Engineer: The target is a CdiI immunity protein domain-containing protein from Intrasporangium, possibly a single domain of it: MEYVPVVDRPPGPRISREPLDQYPYLRGLSLDWLDRYDESALDEVDEFLRSHREGIDRESAGHDLSVYLCNWVVVNVEAAYWVLDQFGTCYVELGDVQLDPYRHVVQCIADRRPVARRFVLQAWKLEPPGLV

The starting antibody Fv, numbered sequentially along each chain, is: VH: DVQLQESGPSLVKPSQTLSLTCSVTGDSISNRFWSWIRKFPGNRLEYMGYVNREGITFYNPSLKSRISITRDTSKNQYYLDLNSVTTEDTATYYCANKNLEYWGQGTLVTVSA VL: DIVLTQSPATLSVTPGNSVSLSCRASQSIENKLHWYQQKSHESPRLLIKFANQLESGIPSRFSGSGSGTDFTLSINSVETEDFGMYFCQQSYDRPPTFGGGTKLEIK

Folding the sequences together gives this model.
């Protein structure tokens, strides 16, 4: 999995409401949606998973897509922040709940299901649009 | 400590674009989501939309793409443009953060020939 | 859009007495209901969020209750500074919507 070296991380978890540009594998694929965080970008994520299943490193893609989905939520859900722990796991915290996209992404690669919107819906259920 | 102040014309002619500015002090607009709300004669409130930290917007469908919310982080301001106005757009316009905790004082905009 | 119906439209009260204001939603909105006060020539002020959570700096004579479709704002021992308009607002679904308001006025 060594798409994000442990040595490059500070001690303890990093926390932010700012997008984290840490998709080395996906950057190498020249995907034009990596810098967009609108709803159309979620469709691109699901199309990418559907169209590249046979030729992708599932672990590297899974990690980078997990970071992307955390960023998407942080951009679009005001109360959300991402946590990047010392082992390279990125997840979203929103109130008392943690949302970990990695399992969803790995499952989508296996099942060809739309994962991006399912993950986002979990965050939106905790902080519905309109007021938060 | 966060303060918002609306500015812009108080009179707009039908079919023109209503343009307002919200000036924010006490916080960087990059740190929050920002919204516009209006209050019609008769006390009906309408949430018009918001812009997030990255400039991505949500607009009330009732405004049917007539609305645009933009921002200028270097001036710490965000803006409302409402196109093709009619007399039904006469209202007091408020800027606020997305969660409606901090509100501007409001500015009355009258649409009249 | 989710419709919020406030009643009564006007409520006349003598200072010192207690009142309750109603807000009813057209569908369940869980606890995603918020209350605002607006006095003449002022901006709305958030009083209660999530049905029953008192906003910082709001006097404890204000309280909220309810869930689902029926919500109540209560003011215990109304003071002269409390007169004005009261609005409910839902954040369950987009677009956020407001009730038509209740005017609280001196009897």
């Amino acid at each position: 999995m060594e798409y994000v070296p442990v040595v490059d991380r500070p001690p303890g978890p990093r926390i932010s409401r700012e997008p984290l540009d840490q998709y080395p594998y996906l950057r190498g694929l020249s995907l034009d949606w990596l810098d967009r965080y609108d709803e159309s970008a979620l469709d691109e994520v699901d199309e990418f998973l559907r169209s590249h299943r046979e030729g992708i490193d599932r672990e590297s893609a899974g990690h980078d897509l997990s970071v992307y989905l955390c960023n998407w939520v942080v951009v679009n859900v005001e109360a959300a922040y991402w946590v990047l722990d010392q082992f390279g796991t990125c997840y979203v915290e929103l109130g008392d709940v943690q949302l970990d996209p990695y399992r969803h992404v790995v499952q989508c690669i296996a099942d060809r299901r739309p994962v991006a919107r399912r993950f986002v819906l979990q965050a939106w259920k905790l902080e519905p649009p309109g007021l938060v | 400590d966060v303060q918002l102040q609306e500015s812009g014309p108080s009179l707009v002619k039908p079919s023109q674009t209503l343009s307002l500015t919200c000036s924010v002090t006490g916080d960087s607009i990059s740190n929050r989501f920002w919204s516009w709300i209006r209050k019609f004669p008769g006390n009906r409130l309408e949430y018009m939309g918001y812009v997030n930290r990255e400039g991505i917007t949500f607009y009330n469908p009732s405004l049917k793409s007539r609305i645009s919310i933009t921002r200028d982080t270097s001036k710490n301001q965000y803006y409302l443009d409402l196109n093709s106005v009619t007399t039904e757009d006469t209202a007091t316009y408020y800027c606020a953060n997305k969660n409606l905790e901090y509100w501007g004082q409001g500015t009355l905009v009258t649409v009249s020939a | 859009d989710i419709v919020l119906t406030q009643s009564p439209a006007t409520l006349s009260v003598t200072p010192g007495n207690s009142v309750s204001l109603s807000c009813r939603a057209s569908q369940s909105i869980e606890n995603k209901l918020h209350w605002y006060q607006q006095k003449s020539h002022e901006s709305p002020r958030l009083l209660i969020k999530f049905a029953n959570q008192l906003e910082s700096g709001i006097p404890s004579r204000f309280s909220g209750s309810g869930s689902g479709t029926d919500f109540t704002l209560s003011i215990n021992s109304v003071e002269t500074e409390d007169f004005g308009m009261y609005f409910c607002q839902q954040s369950y679904d987009r677009p956020p919507t407001f009730g038509g308001g209740t005017k609280l006025e001196i009897k």

Analyst: All structures here are models, and every effect on binding is predicted from them rather than measured.

Engineer: What does VH R53Y + VH E54W + VL P96Q do?

Analyst: This candidate is a poorer predicted binder than the start. In CDR-H2, VH R53 originally lies against target R17, despite their matching charges, and hydrogen-bonds to the backbone of V74 and E78. VH E54 rests on target P19 and V75, while VL P96 has no consistent contact. The variant has no reliable pose, so its contacts are unknown and no single swap can be blamed.

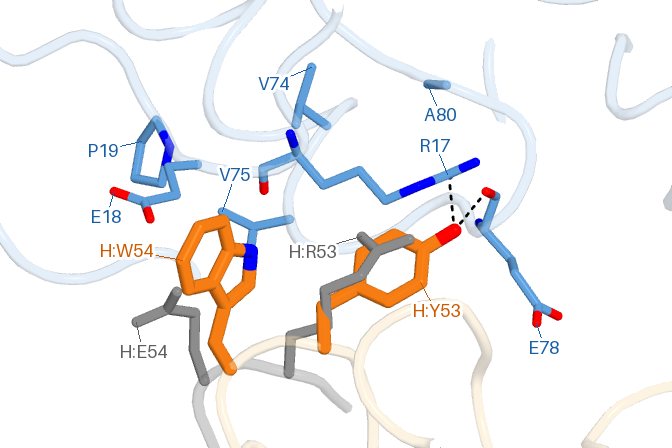
VH R53Y and VH E54W near target R17, P19, V74, V75 and E78, with old side chains gray, new ones orange and target residues blue. The close-ups each come from a single predicted structure, whose polar contacts are dashed; the text follows the consensus of the predictions, so the two can differ.

Engineer: How about VL H34W + R94H + P96K?

Analyst: The combination is computed to be unfavorable. Of these positions, only VL R94 in CDR-L3 steadily engages the target, forming a salt bridge with E39 and leaning on P129. A shorter, mostly neutral histidine could lose that bridge, but the pose is uncertain and the swaps come together.

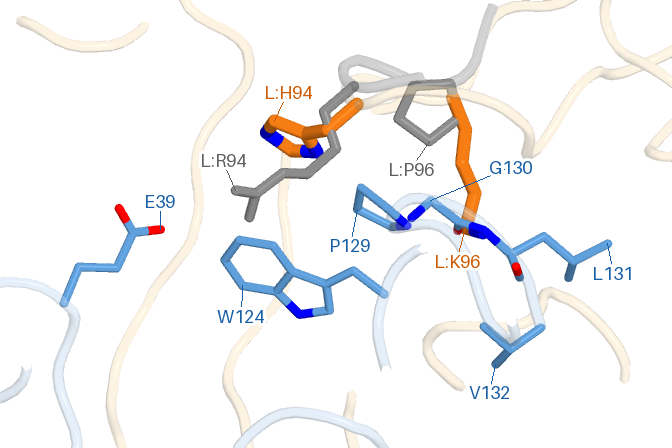
VL R94H and VL P96K, laid onto the earlier pose, near target E39, W124 and P129.

Engineer: And VH F33Y, in CDR-H1?

Analyst: It gives a poorer predicted binder. VH F33 sits against target N76, V77 and E78, and its backbone hydrogen-bonds to E78. Tyrosine adds only a hydroxyl, yet no dependable pose emerges. The site may have little tolerance for an altered ring.

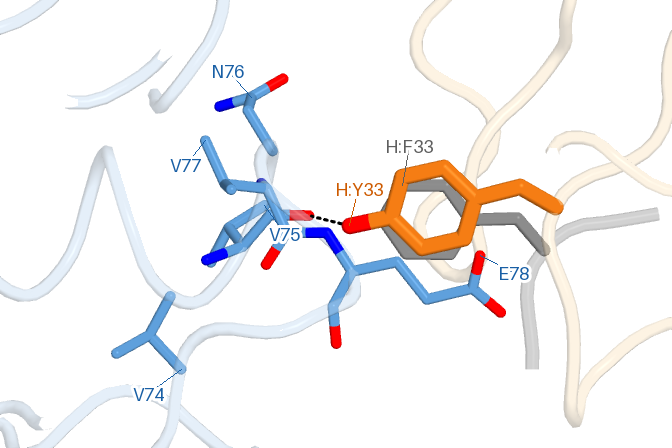
VH F33Y beside target N76, V77 and E78.

Engineer: What happens with VL F50A, in CDR-L2?

Analyst: That swap is computed to be favorable, and the candidate becomes the current lead. The phenylalanine rests on V132 at the target's C-terminal end, whereas alanine just grazes P129. Lost contact doesn't explain a gain, though removing the ring may give the target's tail room to settle.

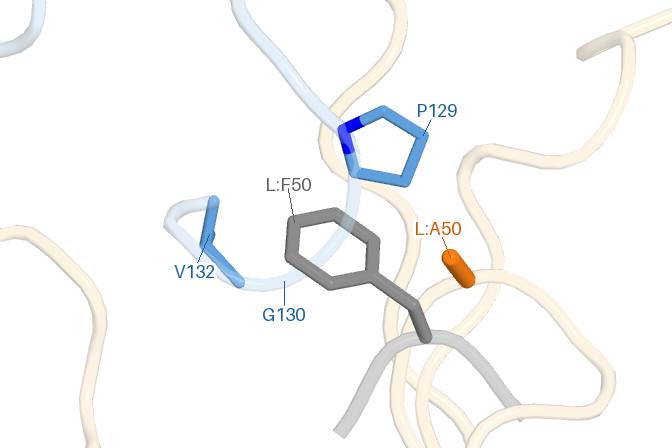
VL F50A near target P129, G130 and V132.

Engineer: What about VL R94L?

Analyst: It is a much poorer predicted binder than the current lead, where VL R94 pairs with target E39 and lies against W124. The leucine variant cannot be placed reliably. Leucine offers hydrophobic surface but no charge, so the salt bridge probably matters, which also fits the earlier histidine result.

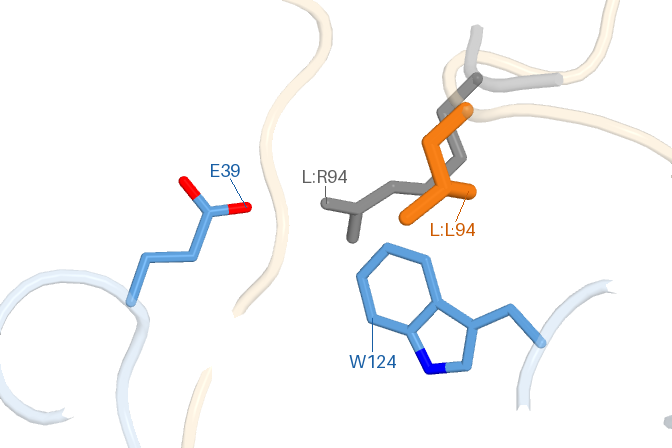
VL R94L beside target E39 and W124.

Engineer: How does VH R53Q fare?

Analyst: It is computed to be strongly unfavorable. In the current lead, VH R53 lies along target R17 and hydrogen-bonds to the V74 backbone. Glutamine removes the apparent charge clash, but leaves no trustworthy pose. Arginine's reach and hydrogen bonding seem to outweigh any repulsion.

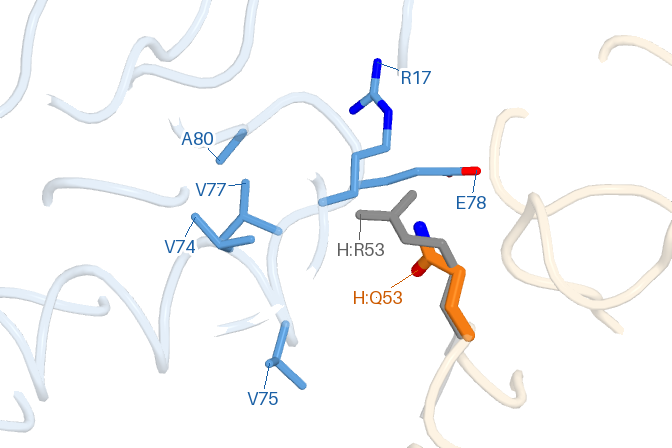
VH R53Q, laid onto the earlier pose, near target R17, V74 and E78.

Engineer: And VL Y92D, in CDR-L3?

Analyst: This is a better predicted binder and takes over as the current lead, keeping VL F50A. Tyrosine simply rests against target K125, while aspartate forms a salt bridge with it. That lysine appears to be better served by an opposite charge than by an aromatic ring.

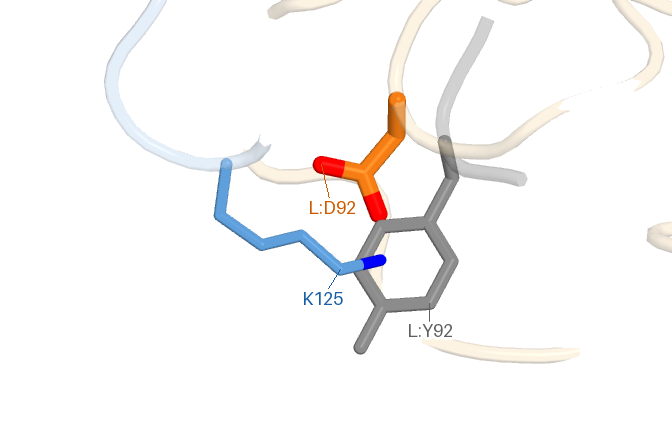
VL Y92D beside target K125.

Engineer: What comes of VL K32R + H34W, both in CDR-L1?

Analyst: The pair is computed to be unfavorable. VL K32 hydrogen-bonds to the backbone of target K125 and touches P129. Arginine keeps the bond but rests on K125 instead. Tryptophan extends the histidine's contact with target P129 to G130, while VH K98 loses contact with target E78. That loss might contribute, but this candidate doesn't separate the swaps.

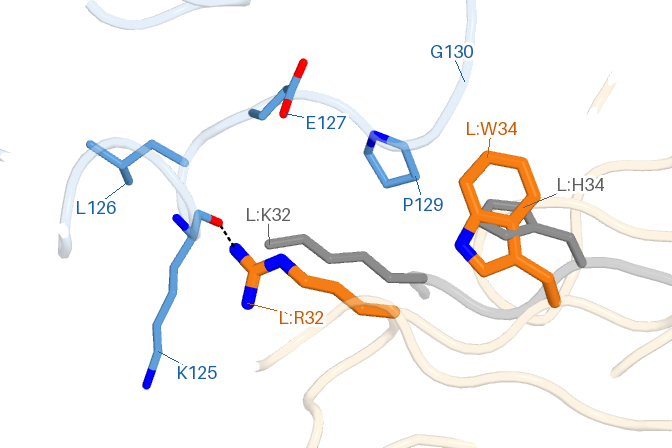
VL K32R and VL H34W along target K125 to G130.

Engineer: What does VL K32L do?

Analyst: Leucine makes a poorer predicted binder. The lysine's hydrogen bond to the target K125 backbone and its contact with P129 both disappear, and leucine only brushes K125. The position seems to need a long side chain that can donate a hydrogen bond.

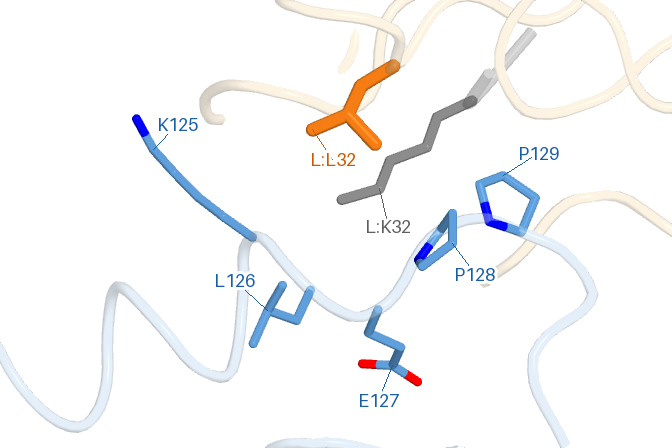
VL K32L near target K125 and P129.

Engineer: How about VH E54K + VL K49R?

Analyst: Together they are computed to be favorable, and both enter the current lead. VH K54 keeps the glutamate's contact with target V75 and adds a salt bridge to E18. VL position 49, in the framework, goes from no consistent contact to skimming target P129, G130 and L131. The new charge pair is a plausible cause, though neither swap is tested alone.

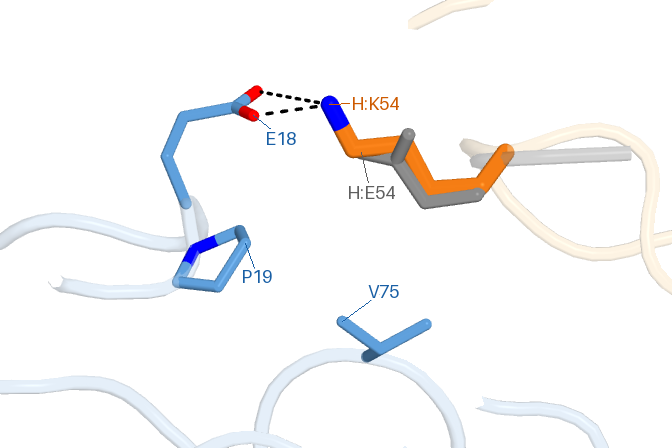
VH E54K beside target E18, P19 and V75.

Engineer: And VL H34W by itself?

Analyst: It is computed to be about neutral, so the current lead keeps histidine. Tryptophan again covers target G130 as well as P129, without an evident benefit. Touching more of the target need not improve the prediction.

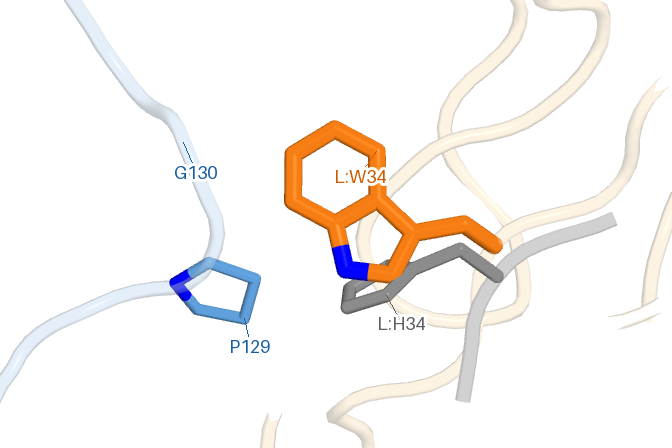
VL H34W beside target P129 and G130.

Engineer: What about VH E101G + VL K32R + VL D93E?

Analyst: This candidate is a better predicted binder and becomes the current lead with all three swaps. In CDR-H3, glycine gives up the glutamate's faint contact with target G130 and L131. VL R32 preserves the bond to the target K125 backbone and also lies against that residue, despite their like charges. VL position 93 shifts its light touch from target K125 to W124.

Elsewhere, VH R32 gains a hydrogen bond to the backbone of target V132, perhaps because the tail sits differently without the nearby glutamate. No swap can claim the credit, and VL K32R also appears in an unfavorable pair, so its own value is unclear.

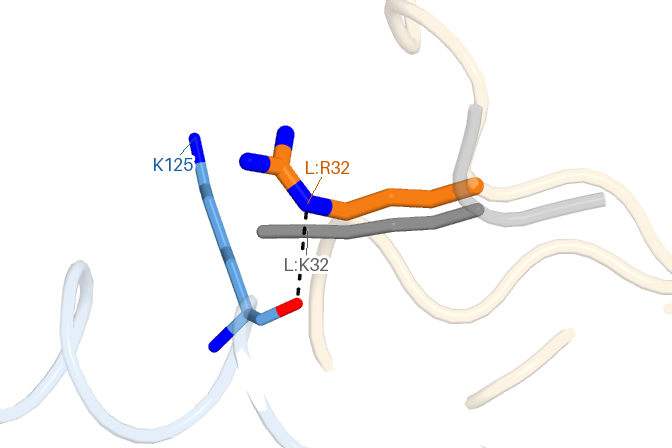
VL K32R beside target K125, with the old binder laid onto the new pose.

Engineer: What happens with VH F33L?

Analyst: Predicted binding is far poorer. Leucine still touches target N76 and E78, but loses the V77 contact and the backbone hydrogen bond to E78. CDR-H2 rearranges too. VH R53 gains bonds to the backbone of target V74 and V75, VH N52 trades its V75 hydrogen bond for simple contact, and VH K54 loses its bridge to E18. The ring may help hold this whole patch in register.

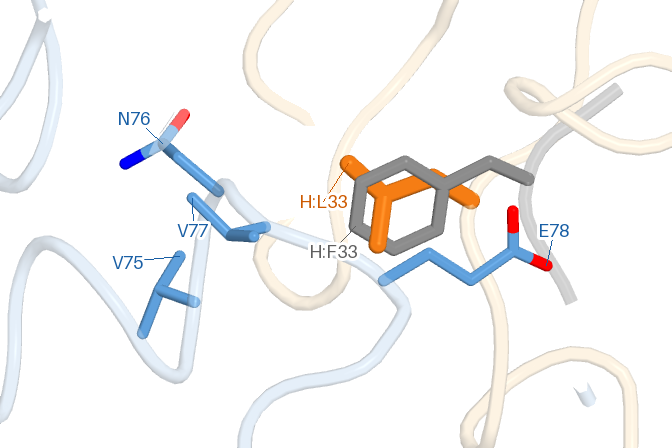
VH F33L near target N76, V77 and E78.

Engineer: And VH F33Y on the current lead?

Analyst: Here it is computed to be strongly unfavorable. Tyrosine keeps the backbone bond to target E78 and adds hydrogen bonds to the backbone of V75, N76 and V77. However, it no longer packs against V77, and VH N52 loses its bond to target N76. Along with leucine, this suggests that phenylalanine's precise fit matters more than extra polar contacts.

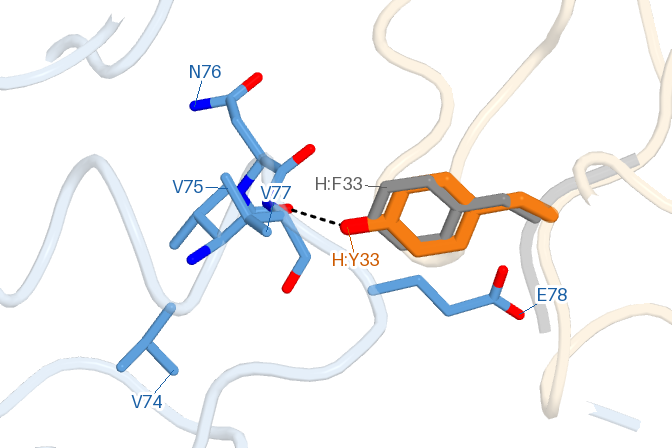
VH F33Y beside target V75, N76, V77 and E78.

Engineer: What does VH R32F, in CDR-H1, do?

Analyst: The result is a much poorer predicted binder. Arginine hydrogen-bonds to the backbone of target V132, whereas phenylalanine only rests against that residue. V132 ends the modelled chain, so its carboxylate may prefer a positively charged donor.

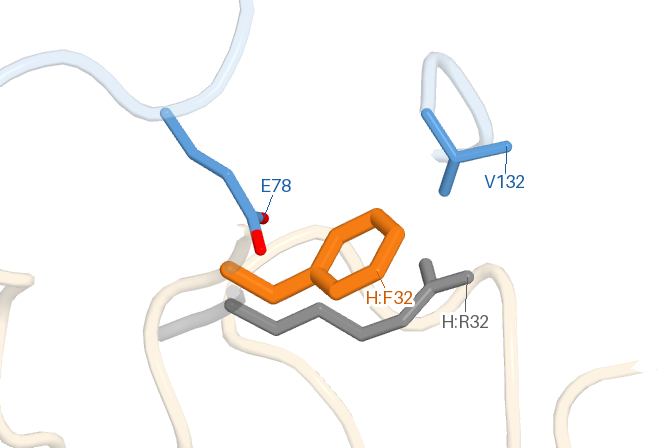
VH R32F near target E78 and V132.

Engineer: Which design comes out best overall?

Analyst: The one carrying VH E54K + E101G and VL K32R + K49R + F50A + Y92D + D93E. It is a far better predicted binder than the start, with a confidently modelled interface: VH: DVQLQESGPSLVKPSQTLSLTCSVTGDSISNRFWSWIRKFPGNRLEYMGYVNRKGITFYNPSLKSRISITRDTSKNQYYLDLNSVTTEDTATYYCANKNLGYWGQGTLVTVSA VL: DIVLTQSPATLSVTPGNSVSLSCRASQSIENRLHWYQQKSHESPRLLIRAANQLESGIPSRFSGSGSGTDFTLSINSVETEDFGMYFCQQSDERPPTFGGGTKLEIK

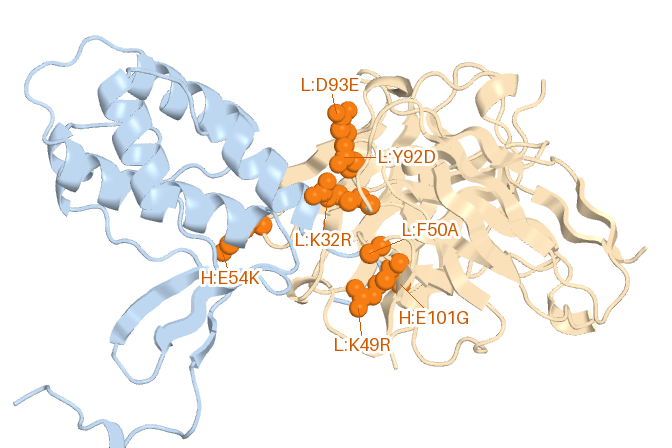
The final complex, with the target pale blue, the binder pale orange and side chains that differ from the start as orange spheres.

Engineer: So what does this target want from a binder?

Analyst: The predictions favor phenylalanine at VH 33 against target N76 to E78, and arginines at VH 32 for the V132 backbone, VH 53 for the backbone around V74 and E78, and VL 94 for E39. They also favor aspartate at VL 92 opposite K125, a long hydrogen-bond donor at VL 32 and a small side chain at VL 50. Lysine at VH 54 pairs with target E18, though its benefit is not isolated. VH N52, I56, K98 and N99 also contact the target but go untested.

The predictions argue against replacing VH R32, VL R94 or the VL 32 donor with hydrophobic residues, against leucine or tyrosine at VH 33, and against removing VH R53 just because a like charge is nearby. Extra bulk at VL 34 brings no computed gain.